An isoleucine set between acidic residues, in a short Asp-Pro-Ile-Asp stretch, distinguished the site on the target, a halobacterial output domain-containing protein from Haloarcula. The binder was an antibody Fv. All structures and outcomes described here were computed, and none was measured in an experiment.

Target sequence: MSGTEDGGEVVDSVTEPYESITEVLVRAVSTASDCDPIDLPPLAETVDADVLEALFPAPDSDLTVSFEFAGMDIVLQSPATVYVQRVSLPE

Starting design: VH: EVQLQQSGAELARPGASVKLSCKASGYTLTDLIIQWVKQRPGQGLEWIGAILLSFDSTRYIQNFKGKATLTADKSSSTAYMQLSSLASEDSAVYYCARRYYTGGSRAFDYWGQGTSVTVSS VL: DIVMTQSPASLSMAIGEKVTIRCITSTDVDVGINWYQQKPGEPPKLLISETSKLAPGVPSRFSSSGYGTDFVFTIENMLSEDVADYYCLQSSFSSRTFGGGTKLEIK

The predicted pose of the binder on its target:
Amino acid sequence: MSGTEDGGEVVDSVTEPYESITEVLVRAVSTASDCDPIDLPPLAETVDADVLEALFPAPDSDLTVSFEFAGMDIVLQSPATVYVQRVSLPE
Amino acid sequence: EVQLQQSGAELARPGASVKLSCKASGYTLTDLIIQWVKQRPGQGLEWIGAILLSFDSTRYIQNFKGKATLTADKSSSTAYMQLSSLASEDSAVYYCARRYYTGGSRAFDYWGQGTSVTVSS
Amino acid sequence: DIVMTQSPASLSMAIGEKVTIRCITSTDVDVGINWYQQKPGEPPKLLISETSKLAPGVPSRFSSSGYGTDFVFTIENMLSEDVADYYCLQSSFSSRTFGGGTKLEIK
């Protein structure tokens, strides 16, 4: 669920026809990290953006994609929801 | 191969404005950042600023705030730089460049050919 | 804005000699220094990113090292094709700053 106080947790979704899942992803990470999008590392170094755009939105599928980006745990959930949470440090 | 195509040479009078363009190909829209660099004849390189096209997110070095305005049209993958209130010190070659992809580098290796701007009275 | 001090401003070297150029930053930039070569009439060409990473196709006679505020760029065994202007660039912050440049010539 959404939350911003305890580690930059953010939930966002594609809501407009001209929005893309990768733009929503970058916006969510920007919000969670309090970091302007221009200062984030390139998404292409983590995932192939064209592949994500081909997979989402996925209205007729039960699709989940997870990875780390910019120090955050990312979960993409069908149809087109992005969950962002700060990575927990290993012990 | 990835290329940046810059608009042609500009001749302008003092006080005028010019708008330069830089069209990119072979890119991922979400990560597309175009940098702008000035070089006066016989002088070194000056970084002006950058724009992330997908988000209209910009950065400028202090000396160019108010002088340069960066905009973009993401549907055509084109970045623009408008230079206002032109003076003789604005006569220079202006380069655009985009971020080098490999290794998370913040370097830029794909450079346009440069656009010459000449301000004459 | 970060001040970048690049030295020397010009340098004359013989073929086969070692070239050394320094870049000093006013603030800690970690390893966020890039080096560019520029020949007359051409746009700059990236040689080294993040202090020590050679760009594709760049010969191993080019190298650089440093951390924080003090960085050194080196050409082992200078060749005539290395005659150019050289620039450091800091990339650790949202704004970027070039060093003043070094003009390298053959002695």
């Amino acid at each position: 669920m959404s939350g911003t106080e305890d580690g930059g947790e953010v939930v966002d979704s594609v809501t407009e026809p001209y929005e893309s899942i990768t733009e929503v992803l970058v916006r969510a990470v920007s919000t969670a990290s309090d970091c302007d999008p221009i200062d984030l590392p390139p998404l292409a170094e983590t995932v192939d953006a064209d592949v994500l755009e081909a997979l989402f939105p996925a209205p007729d599928s039960d699709l989940t994609v997870s990875f780390e980006f910019a120090g955050m745990d990312i979960v993409l959930q069908s149809p087109a929801t992005v969950y962002v949470q700060r990575v927990s440090l290993p012990e | 191969e990835v290329q940046l195509q810059q608009s042609g040479a500009e001749l302008a009078r003092p006080g005028a404005s010019v708008k330069l363009s830089c069209k990119a190909s072979g890119y991922t829209l979400t990560d597309l950042i175009i940098q702008w660099v000035k070089q006066r004849p016989g002088q070194g390189l000056e970084w002006i600023g950058a724009i992330l096209l997908s988000f209209d997110s910009t950065r400028y070095i202090q000396n160019f705030k108010g002088k340069a305005t960066l905009t973009a049209d993401k549907s055509s993958s084109t970045a623009y730089m408008q230079l206002s209130s032109l003076a003789s010190e604005d006569s220079a070659v202006y380069y655009c460049a985009r971020r080098y992809y490999t290794g998370g580098s913040r370097a830029f290796d794909y450079w346009g050919q440069g656009t010459s701007v000449t301000v004459s009275s | 804005d970060i001040v970048m001090t690049q030295s020397p401003a010009s340098l004359s070297m013989a073929i086969g000699e070692k070239v050394t150029i320094r870049c000093i930053t006013s603030t800690d930039v970690d390893v966020g220094i890039n080096w560019y070569q520029q020949k007359p009439g051409e746009p700059p060409k990236l040689l080294i990113s993040e202090t020590s990473k050679l760009a594709p196709g760049v010969p191993s006679r080019f190298s650089s090292s440093g951390y924080g505020t003090d960085f050194v760029f080196t050409i082992e065994n200078m060749l005539s094709e290395d005659v150019a202007d050289y620039y450091c660039l800091q990339s650790s912050f949202s704004s970027r700053t070039f060093g003043g440049g070094t003009k390298l010539e053959i002695k």

Binder residues are marked HC (heavy chain) or LC (light chain), and numbering is sequential along each chain rather than by an antibody scheme. In the starting model, HC I33, L52 and R59 gathered around the target's isoleucine, I38, and HC R59 formed salt bridges with target D36 and D39. HC F55 lay against target E23, V26, R27 and P37.

## Round 1: HC 102 and 105

With HC T102→Y and S105→N in CDR-H3, predicted affinity increased. Both old residues had only grazed target E45. The tyrosine packed against target T22, L43 and A49, with a backbone-to-backbone hydrogen bond to A44, while the asparagine made no lasting contact.

The pose also shifted: HC S57 reached target I38, HC Y101 met target V26 and hydrogen-bonded to the P37 backbone, and HC T30 left target T22 and V26. The new aromatic packing plausibly helped, although neither swap was tested alone. Both were carried into the running best.

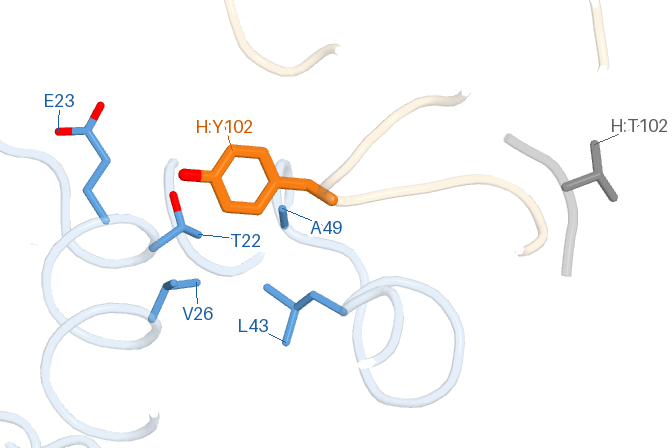
HC T102→Y near target T22, L43 and A49, with the old binder laid onto the new pose (old side chain gray, new one orange, target residues blue). Throughout, dashed lines are the polar contacts of just the one model drawn; the text follows the consensus of the predictions, so the two can differ.

## Round 2: HC 59, 101 and 102

The combination of HC R59→E, Y101→I and Y102→S was far inferior to the running best by the score. The arginine had paired with target D39, which glutamate would probably repel, and the tyrosines had covered nonpolar surface including target V26, P37 and L43. The variant had no reliable pose, leaving its own contacts unknown.

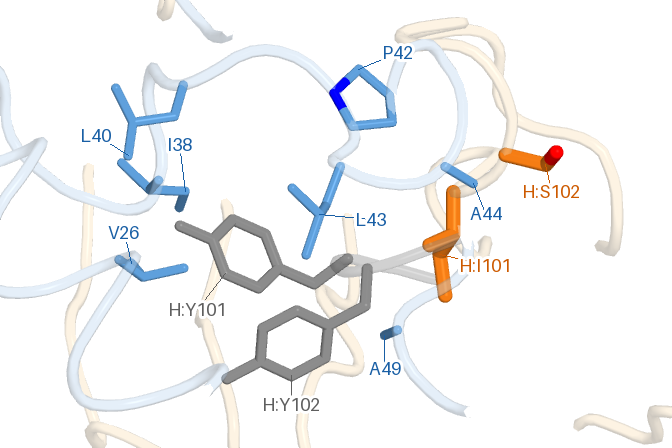
HC Y101→I and Y102→S, overlaid on the earlier pose near target V26, L43 and A49.

## Round 3: HC 59, 103 and 106

HC R59→Y, G103→V and R106→Y were expected to reduce affinity sharply. Beyond the salt bridge at HC 59, they replaced an arginine resting on target P42 and a glycine skimming P42 and A44. Lost positive charge beside an acidic surface was a possible cause, but the variant could not be placed with confidence.

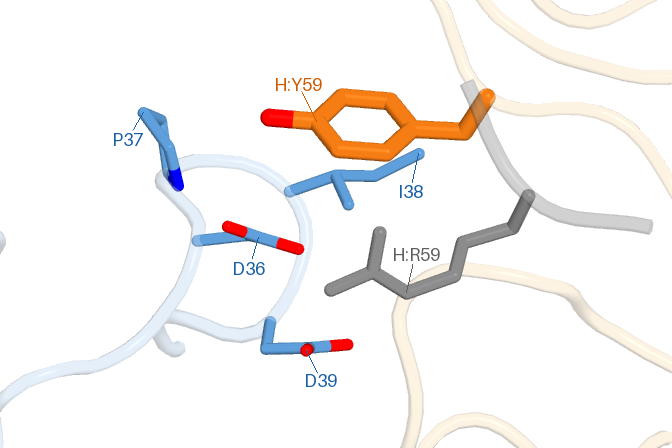
HC R59→Y beside target D36, I38 and D39.

## Round 4: HC 52 and 59

For HC L52→F with R59→T, the predicted effect was strongly negative. Both original CDR-H2 residues had touched target I38, and the leucine also met P37. Phenylalanine may have crowded this spot, while threonine could not replace the salt bridge; no dependable structure distinguished these explanations.

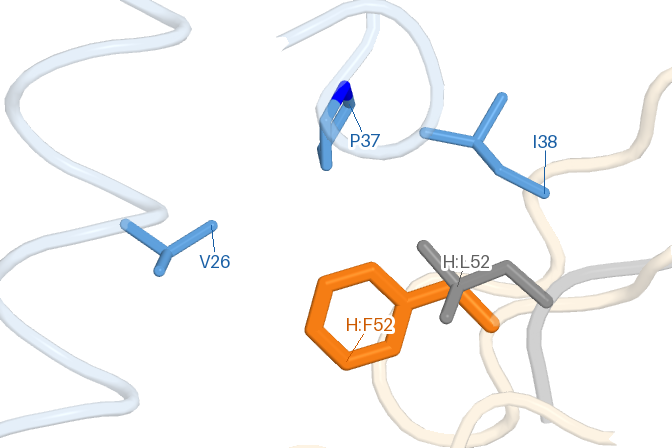
HC L52→F beside target V26, P37 and I38.

## Round 5: LC 50

The single swap LC E50→K was predicted to destabilize the complex greatly. This CDR-L2 glutamate had sat near the like charge of target E45, so lysine might have seemed a natural partner. Instead the pose became uncertain, a result the contacts did not explain.

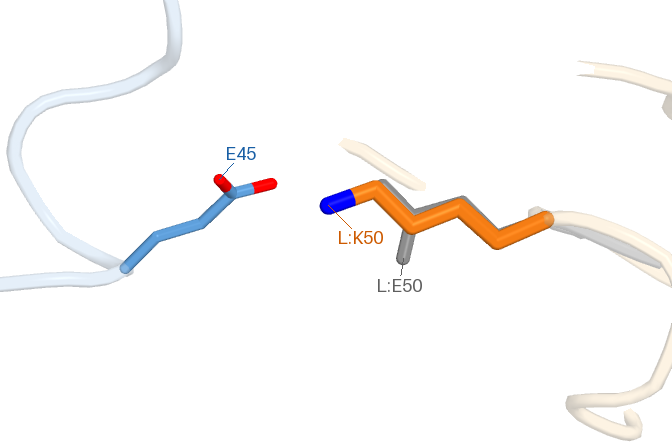
LC E50→K, overlaid on the earlier pose near target E45.

## Round 6: HC 55 and 101

Predicted affinity decreased steeply with HC F55→H and Y101→V. The original rings had shared target V26 and P37. A more polar histidine and a shorter valine would probably cover that patch less well, although their placement was unresolved.

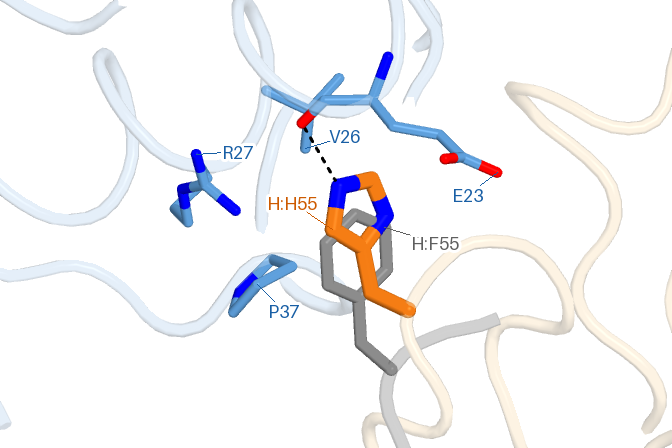
HC F55→H beside target E23, V26, R27 and P37.

## Round 7: HC 59 and 102

Pairing HC R59→Y with Y102→W had a large negative predicted effect. The charge facing target D39 was removed, and a bulkier ring replaced the one against target T22, L43 and A49. Either change could have accounted for the lack of a settled pose.

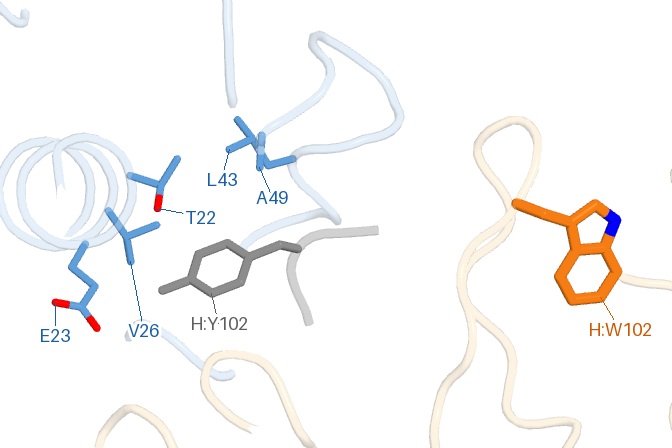
HC Y102→W, overlaid on the earlier pose near target T22, L43 and A49.

## Round 8: HC 101

On its own, HC Y101→W was far inferior by the score. Tyrosine had combined packing against target V26 and P37 with a hydrogen bond to the P37 backbone. Tryptophan, larger and lacking the hydroxyl, gave no trustworthy pose, suggesting that aromatic character alone was insufficient here.

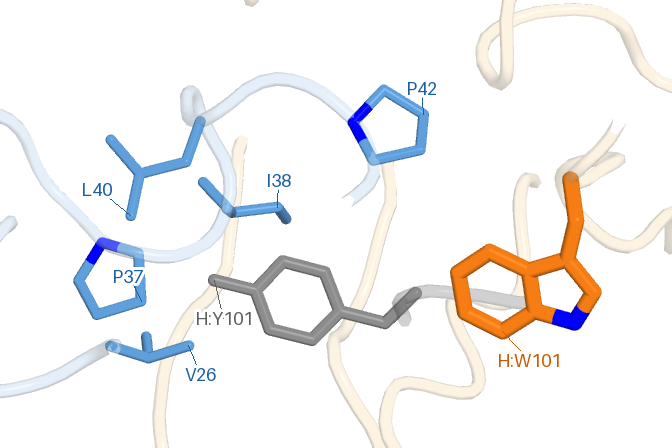
HC Y101→W, overlaid on the earlier pose near target V26, P37 and I38.

## Round 9: LC 94

LC S94→R, in CDR-L3, was expected to reduce affinity greatly. The serine had hydrogen-bonded to target D39. Arginine could in principle pair with that aspartate, but no convincing arrangement emerged, perhaps because it was too long or lay too near HC R59.

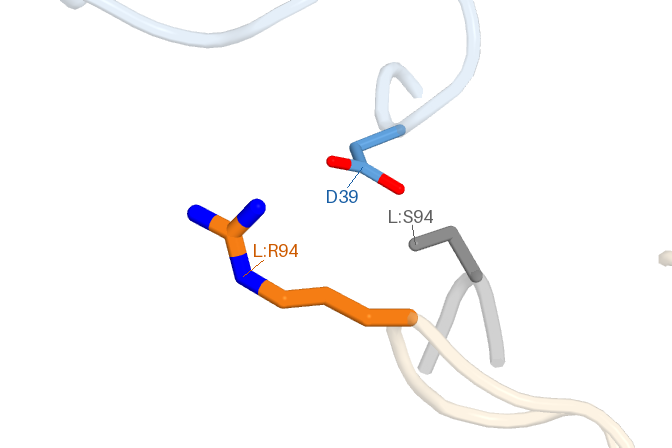
LC S94→R beside target D39.

## Round 10: HC 99, 101 and 105

Together, HC R99→Y, Y101→L and N105→T were predicted to destabilize the complex severely. HC R99 had only brushed target P42, and HC N105 had no steady partner. Loss of the tyrosine's ring and hydrogen bond at target P37 was thus a reasonable suspect, though the uncertain model could not confirm it.

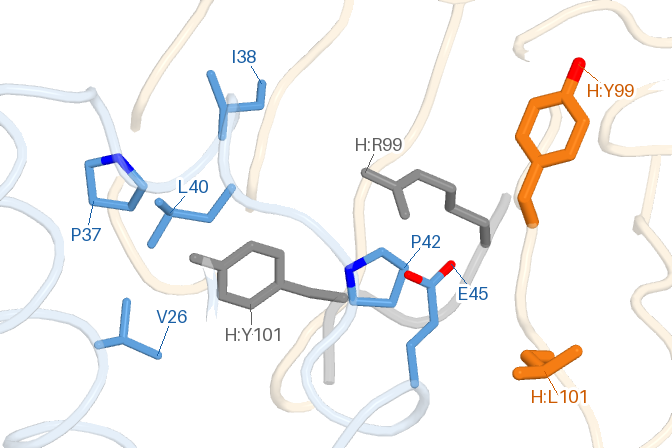
HC Y101→L and R99→Y, overlaid on the earlier pose near target V26, P37 and P42.

## Round 11: HC 31, 102 and 109

After HC D31→N, Y102→G and D109→A, predicted affinity decreased markedly. Neither aspartate had steadily touched the target in the running best. Glycine removed the ring lying on target T22, L43 and A49 and may have loosened CDR-H3, consistent with the poorly defined pose.

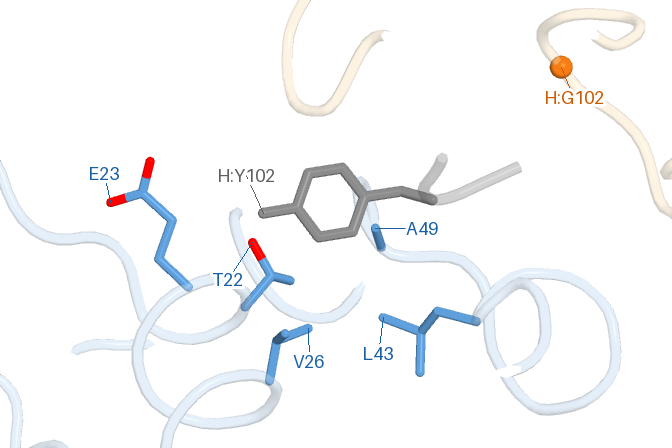
HC Y102→G, overlaid on the earlier pose near target T22, L43 and A49.

## Round 12: HC 52, 57 and 102

A variant carrying HC L52→T, S57→N and Y102→E was much inferior by the score. It could not be positioned reliably. The swaps reduced nonpolar bulk beside target P37 and I38, replaced the serine bonded to D36, and introduced charge where a ring had met L43, all plausible costs.

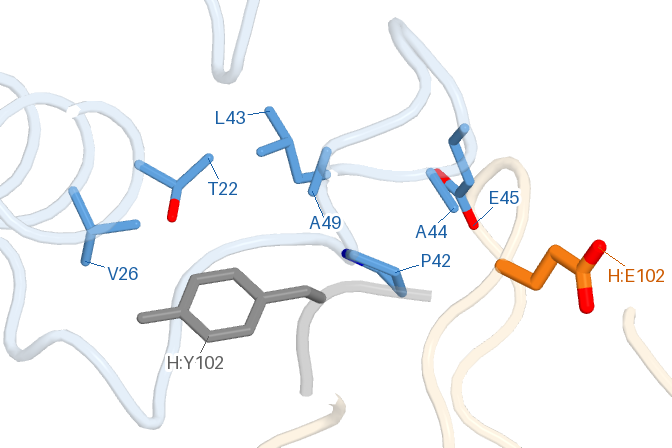
HC Y102→E, overlaid on the earlier pose near target L43, E45 and A49.

## Round 13: HC 57

The predicted effect of HC S57→W alone was strongly negative. Serine had hydrogen-bonded to target D36 while fitting against I38. With no credible pose for the variant, the simplest inference was that this position suited a small polar group better than a bulky ring.

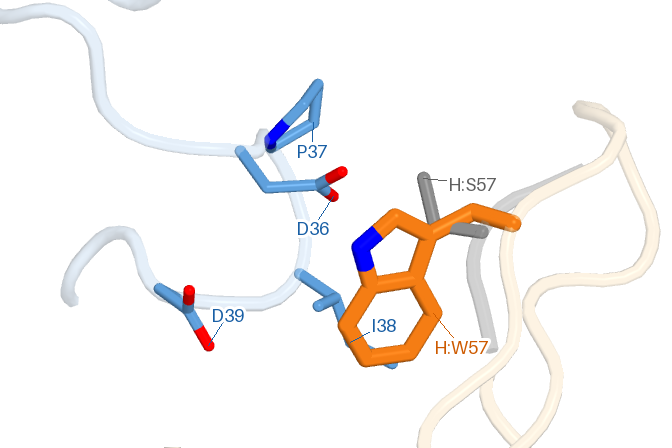
HC S57→W, overlaid on the earlier pose near target D36 and I38.

## Round 14: HC 101 and 102

HC Y101→F with Y102→S was expected to reduce affinity substantially. The first swap removed the hydroxyl available to the target P37 backbone, and the second removed the ring covering target L43 and A49. The binding geometry became doubtful, and the two losses could not be weighed separately.

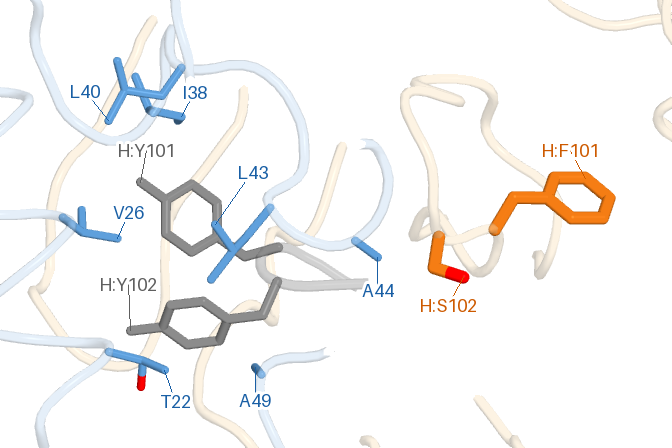
HC Y101→F and Y102→S, overlaid on the earlier pose near target V26, L43 and A49.

## Round 15: HC 51 and 55

With HC I51→W and F55→V, predicted affinity decreased sharply. The isoleucine had scarcely reached target I38, whereas the phenylalanine had spanned target E23, V26 and P37. Valine may have left that surface uncovered, or tryptophan may have distorted CDR-H2; the model was too uncertain to tell.

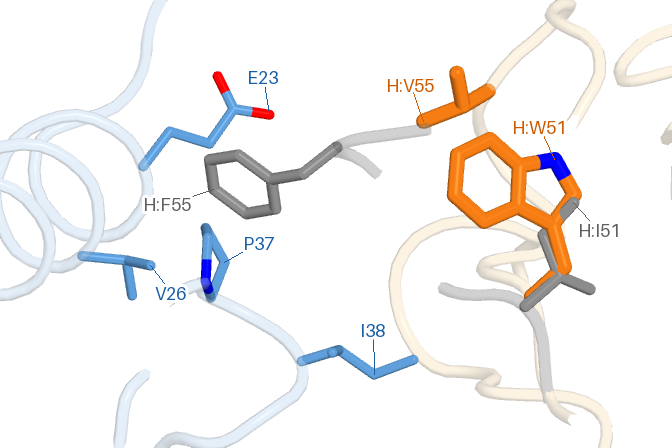
HC I51→W and F55→V, overlaid on the earlier pose near target E23, V26, P37 and I38.

## Round 16: HC 57 and 59

HC S57→Q and R59→S gave a design that was inferior by the score, though by less than the preceding variants. It too lacked a clear pose, possibly because both the hydrogen bond to target D36 and the salt bridge to D39 were disturbed. The round 1 design remained the running best.

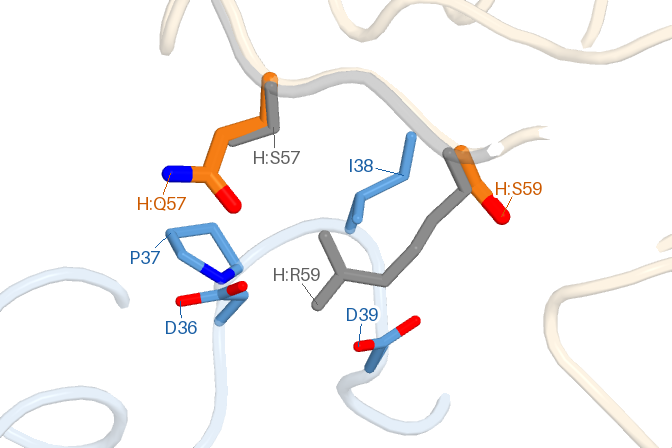
HC S57→Q and R59→S beside target D36, I38 and D39.

## Round 17: HC 53 and 104, LC 55

HC L53→P, HC G104→S and LC A55→E were predicted to stabilize the complex. The serine packed against target A44, where glycine had only skimmed P42 and A44. The other positions had no steady target contact before or after, but might have influenced loop shape. No swap could be credited individually, and all three entered the running best.

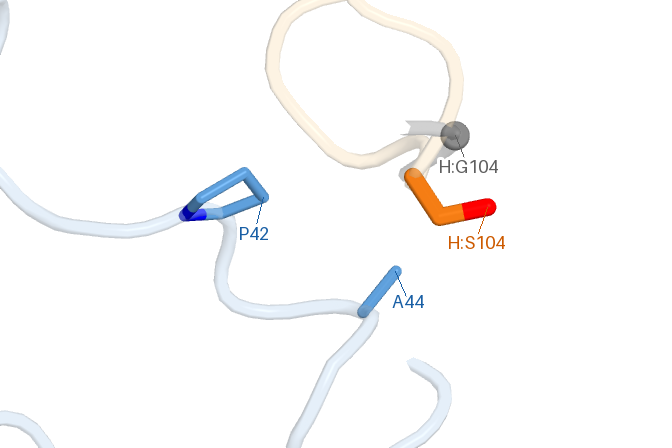
HC G104→S beside target P42 and A44.

## Round 18: HC 54

HC S54→Q, in CDR-H2, was expected to enhance affinity and was kept. Serine had made no persistent contact, while the longer glutamine just reached target E23 and R27. A neutral amide may suit those oppositely charged neighbours, although such light contact explained the gain only in part.

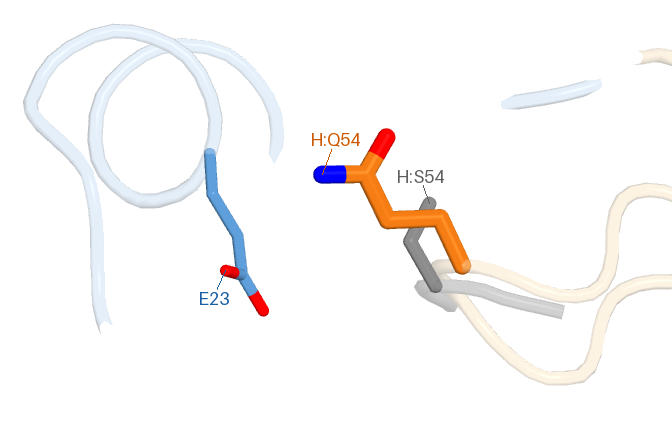
HC S54→Q beside target E23.

## The resulting interface

The round 18 design was the best overall, carrying HC L53→P, S54→Q, T102→Y, G104→S and S105→N, together with LC A55→E. It was far superior to the start by the score, and its interface was predicted with moderate confidence.

Final design: VH: EVQLQQSGAELARPGASVKLSCKASGYTLTDLIIQWVKQRPGQGLEWIGAILPQFDSTRYIQNFKGKATLTADKSSSTAYMQLSSLASEDSAVYYCARRYYYGSNRAFDYWGQGTSVTVSS VL: DIVMTQSPASLSMAIGEKVTIRCITSTDVDVGINWYQQKPGEPPKLLISETSKLEPGVPSRFSSSGYGTDFVFTIENMLSEDVADYYCLQSSFSSRTFGGGTKLEIK

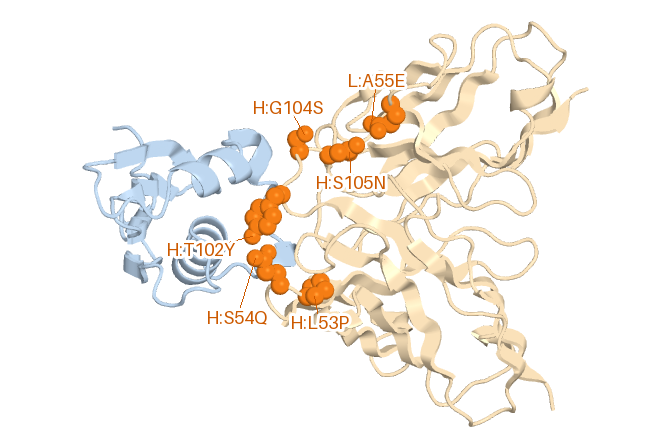
The final complex, with the target pale blue, the binder pale orange and side chains that differ from the start as orange spheres.

The predictions favored nonpolar packing bordered by well-matched polar groups. Target I38 was met by aliphatic HC I33 and L52, and the neighbouring aspartates by small hydroxyl side chains at HC 57 and LC 94 and by arginine at HC 59. Phenylalanine at HC 55 and tyrosine at HC 101 covered target V26 and P37, while tyrosine at HC 102 covered target L43 and A49. HC R106 rested on target P42 and formed a salt bridge with E45, and glutamine was preferred to serine at the peripheral HC 54.

Single swaps argued most directly against tryptophan at HC 57 or 101, lysine at LC 50 and arginine at LC 94, so a nearby target acid was not reason enough to add positive charge. Every variant that replaced HC L52, F55, R59 or Y102 also fared worse, although always alongside other swaps. Overall, the predictions favored preserving these central side chains and seeking new contacts from lightly engaged positions at the rim.